Fitting a Helical Minibinder to an ArsR Family Regulator

A proline in a surface loop, with a glycine beside it and acidic residues close by, marked the site addressed by this 64-residue minibinder. The target was an ArsR family transcriptional regulator from Nocardiopsis. All structures and outcomes were computed, and none was measured experimentally.

Target sequence: MLTSEQRLSAIQRLGRALSDPTRCRLLLALLEGPDYPAGLADRLGLTRQNVSNHLACLRDCGLVHTHARGRQVSYELVDDSLAHALEDLLQVVWGTTQPHETLTPSGEQSRAV

Starting binder sequence: SPAEERERELKARLLQARSNRQNAIRRLARADGEDRERAEREVEDAFEIFFEAAQDYKDFKRSQ

Predicted starting complex, target first:
Amino acid sequence: MLTSEQRLSAIQRLGRALSDPTRCRLLLALLEGPDYPAGLADRLGLTRQNVSNHLACLRDCGLVHTHARGRQVSYELVDDSLAHALEDLLQVVWGTTQPHETLTPSGEQSRAV
Amino acid sequence: SPAEERERELKARLLQARSNRQNAIRRLARADGEDRERAEREVEDAFEIFFEAAQDYKDFKRSQ
């Protein structure tokens, strides 16, 4: 069982990882299985250096790990529980951002125009 | 449609391979000294299957 401090640390590590849009894109790409930095860079339209820097950050946060494959190193999510958590997170209906909005004249928004 | 059926098949293989790799990793974590070498080989074999399932899925999606 995790201590309260260990639970806080785990959540904070996840929060740091998710605060950057490139790291989010990498985690989502790794939901589709392991890949090399070059493959991730190609599929996401990013430089290999940028991808490698962010993968190192994700590894340091404990969210991905590496597996040597010949002369290359592939990355994958650290645990299938993380994959399930990310999939569940994508199902959340967020209440703080409205895709619409706005509208009634009295205050707030302008729907019509 | 045949393309949609193929994509579902490839995704199912990917998800099964992910689960199998996780189970192999859990078995390695519990392996003692005599079983550890075999458990390490199982993790490696499961990874190769998982990596190939991932590449097949991504290659199929790119071809669509």

In the starting model, binder helix 2 laid Phe47, Phe50 and Phe51 around that proline, target Pro34, while helix 1 faced the target's acidic Glu76, Asp80 and Glu87. Each mutant was made from the incumbent, the best design so far, and its mutations were carried forward only if it improved on that design.

1. Following Q22E and E44V, the binder was predicted to bind far more weakly. Binder Gln22 had hydrogen-bonded to the backbone of target Asp80, and binder Glu44 to target His67. The mutant could not be placed reliably. A carboxylate beside an aspartate and a valine side chain unable to hydrogen-bond were both plausible causes.

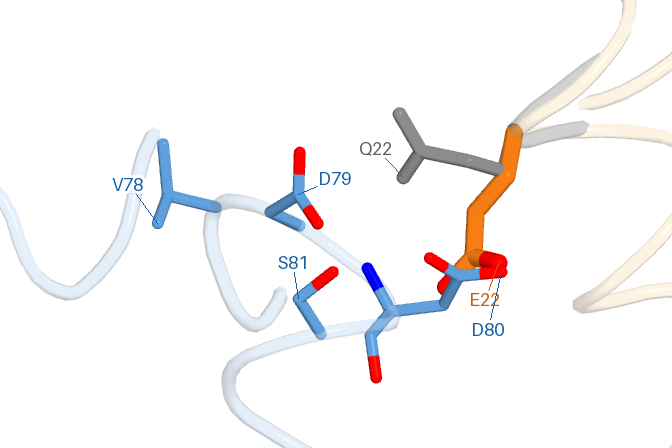
Q22E laid onto the incumbent's pose near target Asp79 and Asp80, with the old side chain gray, the new one orange and target residues blue. The close-ups each come from a single predicted structure, whose polar contacts are dashed; the discussion ignores those that don't recur across predictions.

2. Relative to the incumbent, Y57M seemed to disfavor complex formation in the model. Tyr57, on binder helix 2, had rested against target Glu32, and with methionine no dependable complex emerged. The flat ring probably offered a surface that a flexible side chain could not replace.

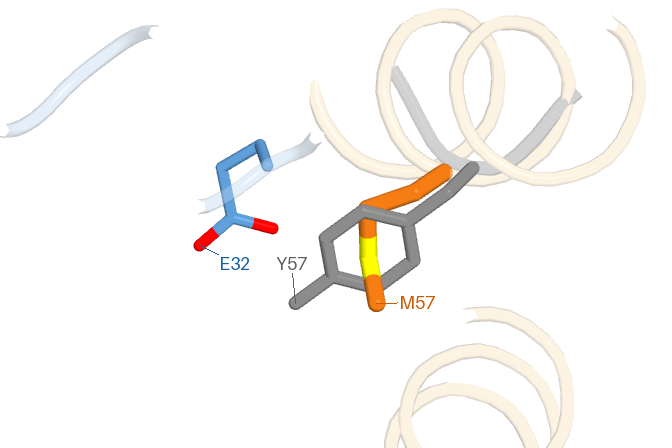
Y57M beside target Glu32.

3. For A54M, D59E and R62N, the direction of predicted binding was steeply downward. Binder Ala54 had touched target Gly33, while binder Asp59 formed a salt bridge with target Arg43 and binder Arg62 lay near that same positive charge. The mutant's placement was uncertain. Methionine may have crowded the target loop, although its effect was not isolated.

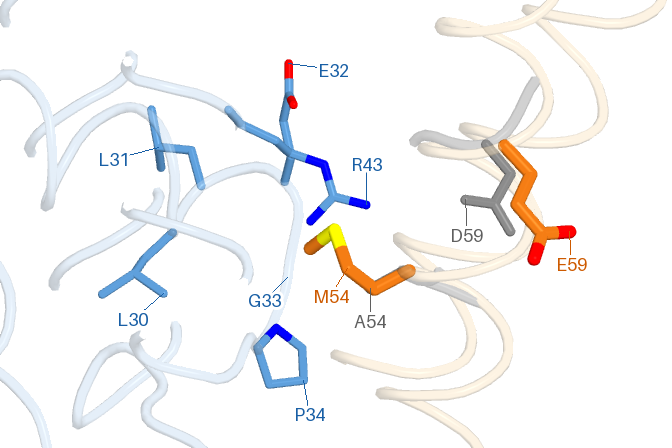
A54M and D59E laid onto the incumbent's pose near target Gly33 and Arg43.

4. The affinity of the F47W and F51D mutant was estimated to be far below the incumbent's. Both binder rings had touched target Pro34, with Phe51 also meeting target Tyr36, Arg69 and Ser74. No convincing arrangement survived. Aspartate presumably suited this partly nonpolar patch poorly, though the larger tryptophan may have contributed.

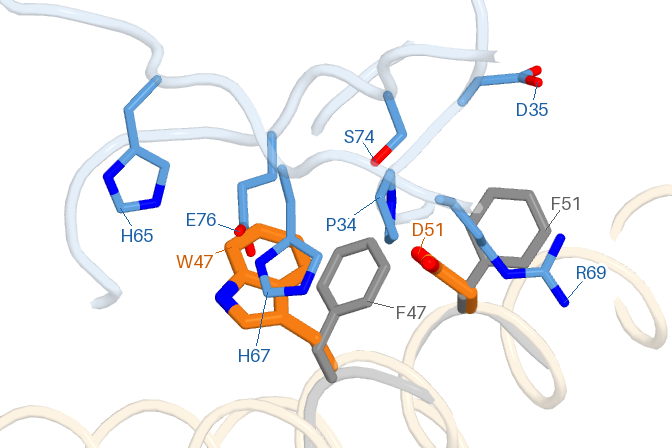
F47W and F51D laid onto the incumbent's pose near target Pro34, His67 and Arg69.

5. Following F47P, the binder was predicted to bind about as strongly as before, and the incumbent stayed. Proline kept contact with target His67 but not Pro34 or Glu76, and binder Arg21 and Glu44 lost their hydrogen bonds to that histidine. Binder Phe50 now reached target Glu76, perhaps compensating. The tolerance was notable, since proline usually disturbs a helix.

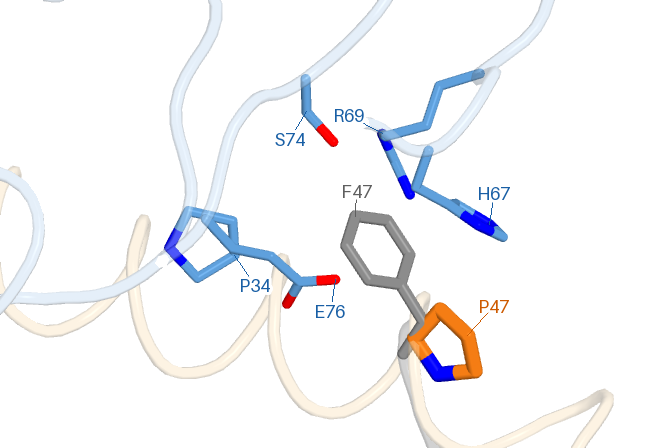
F47P near target Pro34, His67 and Glu76.

6. Compared with the incumbent, R18Y and A54V appeared to strongly disfavor the modelled complex, leaving its geometry unresolved. Arg18, on binder helix 1, had lain against target Ala83 and paired with target Glu87. Tyrosine could not supply that charge, and the branched valine may have been too bulky opposite target Gly33.

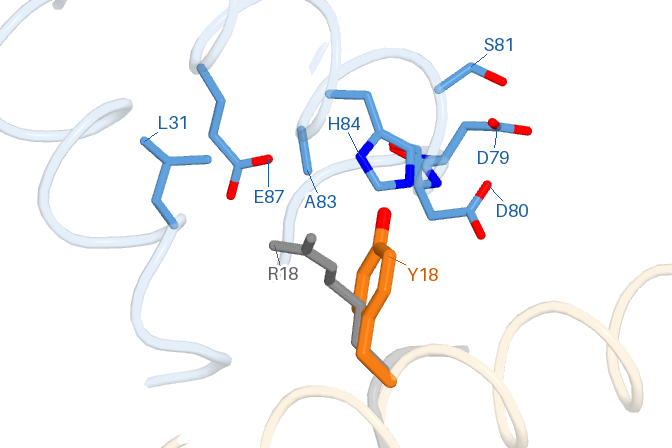
R18Y laid onto the incumbent's pose near target Asp80, Ala83 and Glu87.

7. With A54K, K58Y and R62E, predicted binding moved sharply downward. Binder Lys58 had hydrogen-bonded to the backbone of target Gly33 and Pro34 and formed a salt bridge with target Asp35. The new contacts could not be trusted, but losing that ammonium group or enlarging binder position 54 likely outweighed any relief of repulsion near target Arg43.

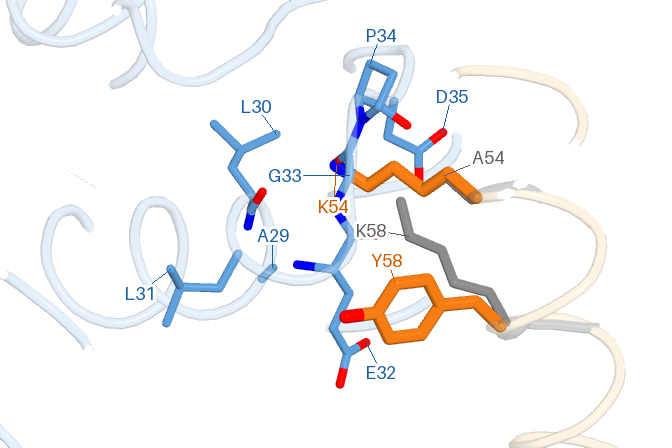
K58Y and A54K laid onto the incumbent's pose near target Gly33, Pro34 and Asp35.

8. The affinity of the R21E and K58R mutant was estimated to be higher, and it became the incumbent. Binder Arg58 kept the salt bridge to target Asp35 and the backbone hydrogen bond to target Pro34, and now also lay against the aspartate. Binder Arg62 no longer sat close to target Arg43. Binder position 21, however, traded a hydrogen bond to target His67 and a salt bridge to target Glu76 for a like charge beside the latter. The contacts made arginine's broad guanidinium group the easier explanation, but neither mutation was tested alone.

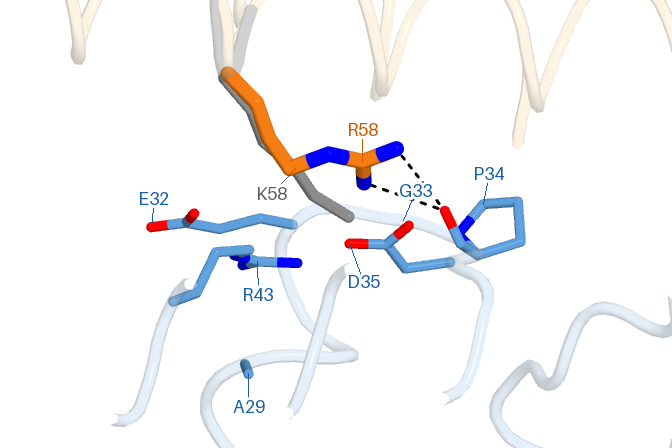
K58R near target Pro34, Asp35 and Arg43.

9. Following R18D, the binder was expected to bind far more weakly, and it found no settled position on the target. This single mutation isolated the importance of binder Arg18. A short acid could not replace the salt bridge to target Glu87 and was probably repelled by it and by target Asp80.

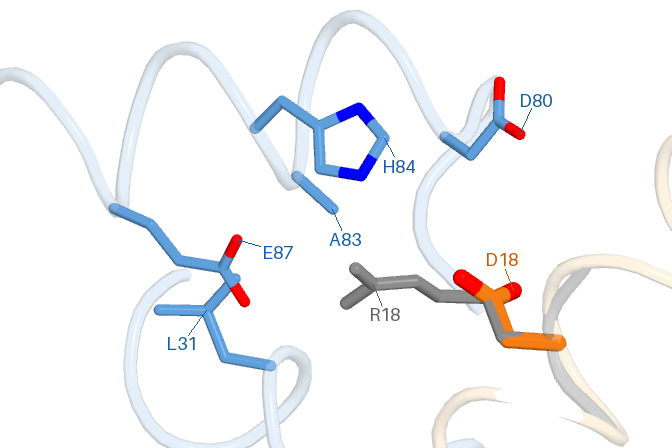
R18D laid onto the incumbent's pose near target Asp80, Ala83 and Glu87.

10. Relative to the incumbent, L14F and F51R were predicted to greatly disfavor complex formation. Binder Leu14 had touched target Glu32, and binder Phe51 had covered the target loop from Pro34 to Tyr36. No reliable structure resulted. As with aspartate earlier, a charged replacement for the ring was suspect, but a second mutation again clouded the reading.

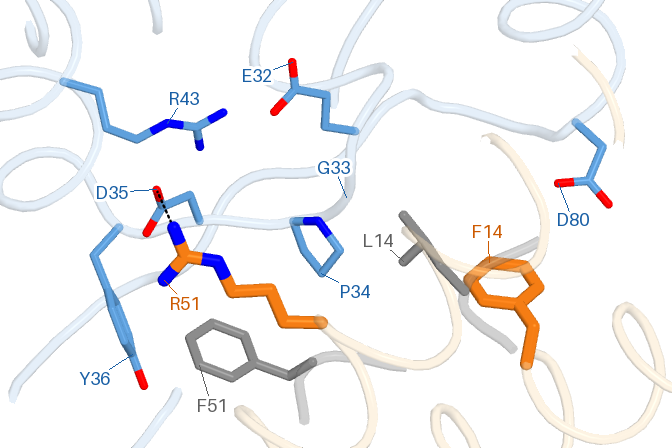
F51R and L14F with target Glu32, Pro34 and Tyr36.

11. For L14F, E21K and E44Q, computed binding went down. Binder Phe14 touched target Glu32 and Gly33, binder Lys21 restored a salt bridge to target Glu76, and binder Gln44 kept the hydrogen bond to target His67. Target Glu32 gained contact with binder Arg58 but lost binder Tyr57, a possible cost. An added salt bridge thus did not guarantee improvement.

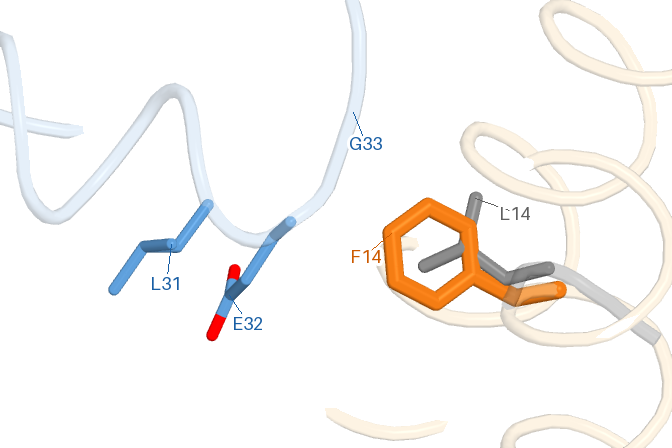
L14F near target Leu31, Glu32 and Gly33.

12. The F51D and R58Y mutant's estimated affinity was far lower than the incumbent's, and its docking was doubtful. It gave up both the ring over target Pro34 and the cation paired with target Asp35, probably weakening the nonpolar and polar holds on one loop together.

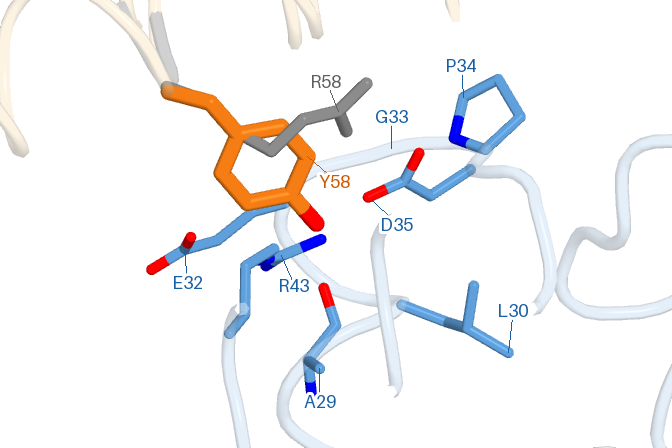
R58Y laid onto the incumbent's pose near target Pro34, Asp35 and Arg43.

13. Following I25K, the binder was predicted to bind more strongly, and this mutant became the incumbent. Ile25, on binder helix 1, had made no lasting target contact, whereas lysine formed a salt bridge with target Glu76. Binder Gln22 also gained a hydrogen bond to target Asp79. The longer, positive side chain apparently recruited an idle position into the interface.

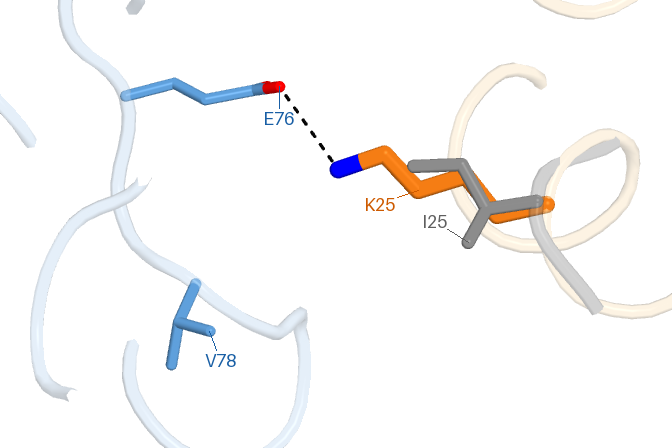
I25K near target Glu76 and Val78.

14. Against the new incumbent, K25R and A54I seemed to heavily disfavor the computed complex, which had no trustworthy geometry. Arginine preserved the charge facing target Glu76, so isoleucine crowding target Gly33 was the likelier cause, although arginine's different shape could not be excluded.

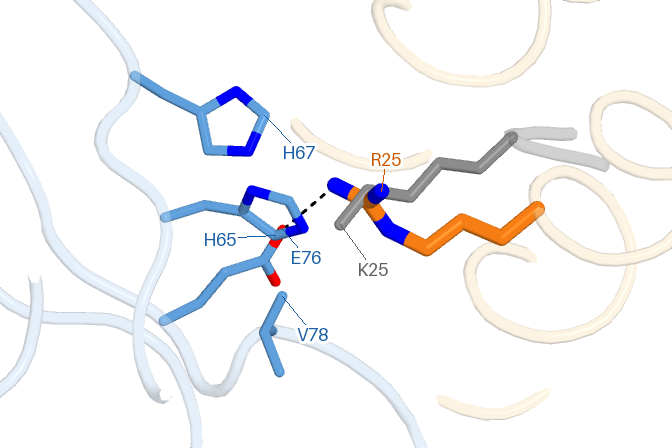
K25R near target His67, Glu76 and Val78.

15. With E7L, A54G and Q55E, predicted binding moved upward, and all three were carried forward. Binder positions 7 and 55 made no persistent target contact before or after, and binder Gly54 only grazed target Glu32 and Gly33. Binder Arg58 gained contact with target Glu32, while binder Phe51 left target Asp35. Removing a methyl group may have let the loop settle differently, but the contacts did not clearly explain the gain.

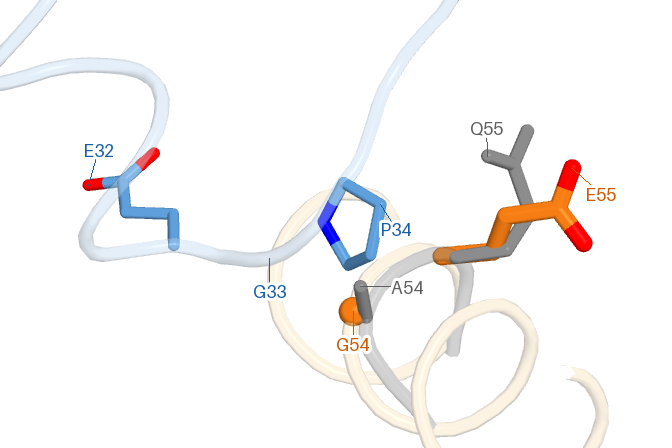
A54G and Q55E near target Glu32, Gly33 and Pro34.

16. The affinity of the E21K, K25V and E34G mutant was estimated to be far below the incumbent's. The salt bridge to target Glu76 shifted from binder position 25 to 21, while binder loop position 34 stayed out of contact. Binder Arg18 lost its bridge to target Glu87, and binder Gln22 its hydrogen bond to the backbone of target Asp80. Relocating the charge may have unsettled helix 1.

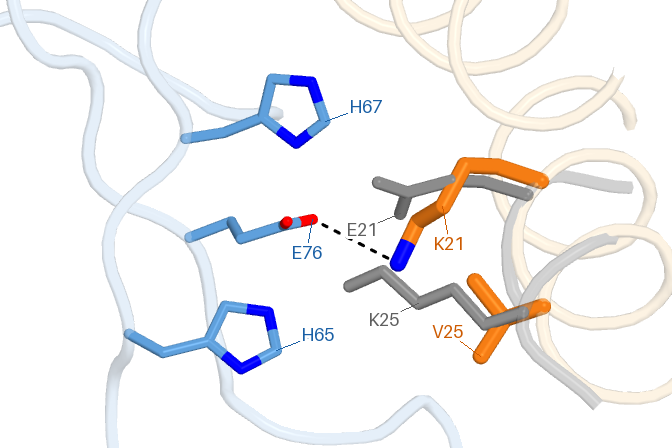
E21K and K25V near target His67 and Glu76.

17. Following F50W, modelled binding was about as strong as before, and the mutation was not kept. Binder Phe50 had touched target Gly33 and Pro34, whereas tryptophan touched Pro34 and Glu76. Binder Phe47 lost contact with that glutamate, and binder Gln22 leaned on target Asp79. The larger ring seemed mainly to redistribute contacts.

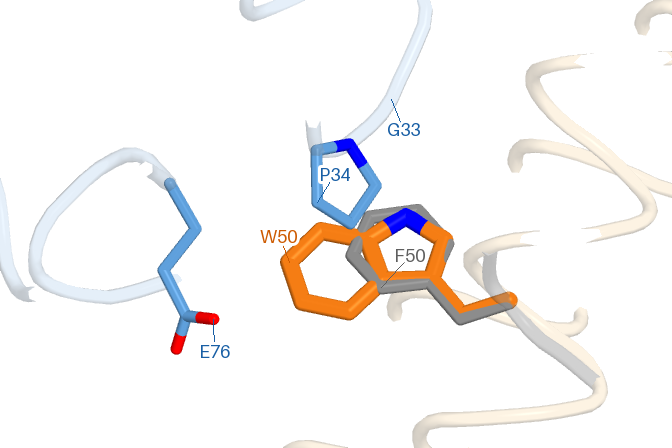
F50W near target Gly33, Pro34 and Glu76, with the old binder laid onto the new pose.

18. Relative to the incumbent, R18N and F50V were predicted to disfavor complex formation. Binder Arg18 had by now bridged target Asp80 and Glu87, but asparagine merely brushed the aspartate. Binder Val50 kept target Pro34 and lost Gly33. New contacts, from binder Lys11 to the backbone of target Leu31 and from binder Leu14 to target Gly33, apparently did not compensate.

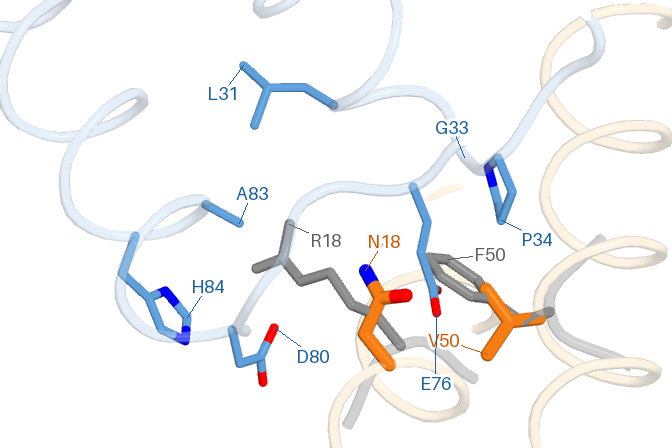
R18N and F50V with target Gly33, Pro34, Asp80 and Ala83.

The best design overall was mutant 15, which differed from the start by E7L, R21E, I25K, A54G, Q55E and K58R. Its predicted binding was far better than the starting design's, and its interface was modelled with confidence.

Final binder sequence: SPAEERLRELKARLLQARSNEQNAKRRLARADGEDRERAEREVEDAFEIFFEAGEDYRDFKRSQ

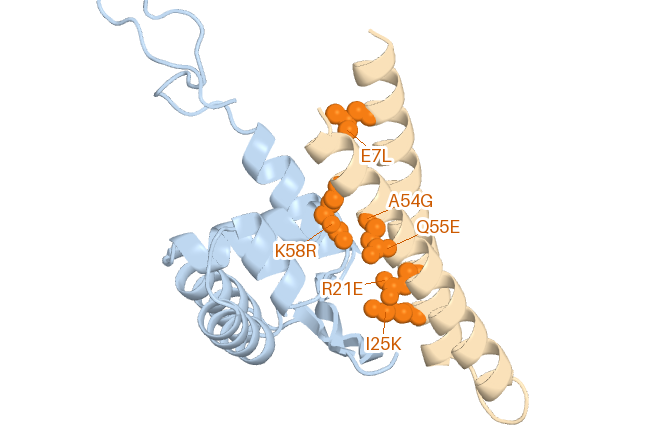
The final complex, with the target pale blue, the binder pale orange and side chains that differ from the start as orange spheres.

On binder helix 1, the predictions favored long cations facing the target's acids: Arg18 toward target Asp80 and Glu87, and Lys25 toward target Glu76, each supported by a single mutation. Placement seemed to matter, since both mutants that returned a cation to binder position 21 fared worse. The favored design also kept hydrogen bonds from binder Gln22 to the backbone of target Asp80 and from binder Glu44 to target His67.

On binder helix 2, the predictions favored aromatic Phe51 over target Pro34, Tyr57 against target Glu32, Arg58 at target Asp35, and a minimal residue at position 54 opposite target Gly33. Of these, only Tyr57 was tested alone. Binder positions 47 and 50 tolerated proline and tryptophan, respectively, without gain. The models argued against an acid at binder position 18 and methionine at 57 and, less directly, against charge at 51, bulk at 54, phenylalanine at 14 and tyrosine at 58.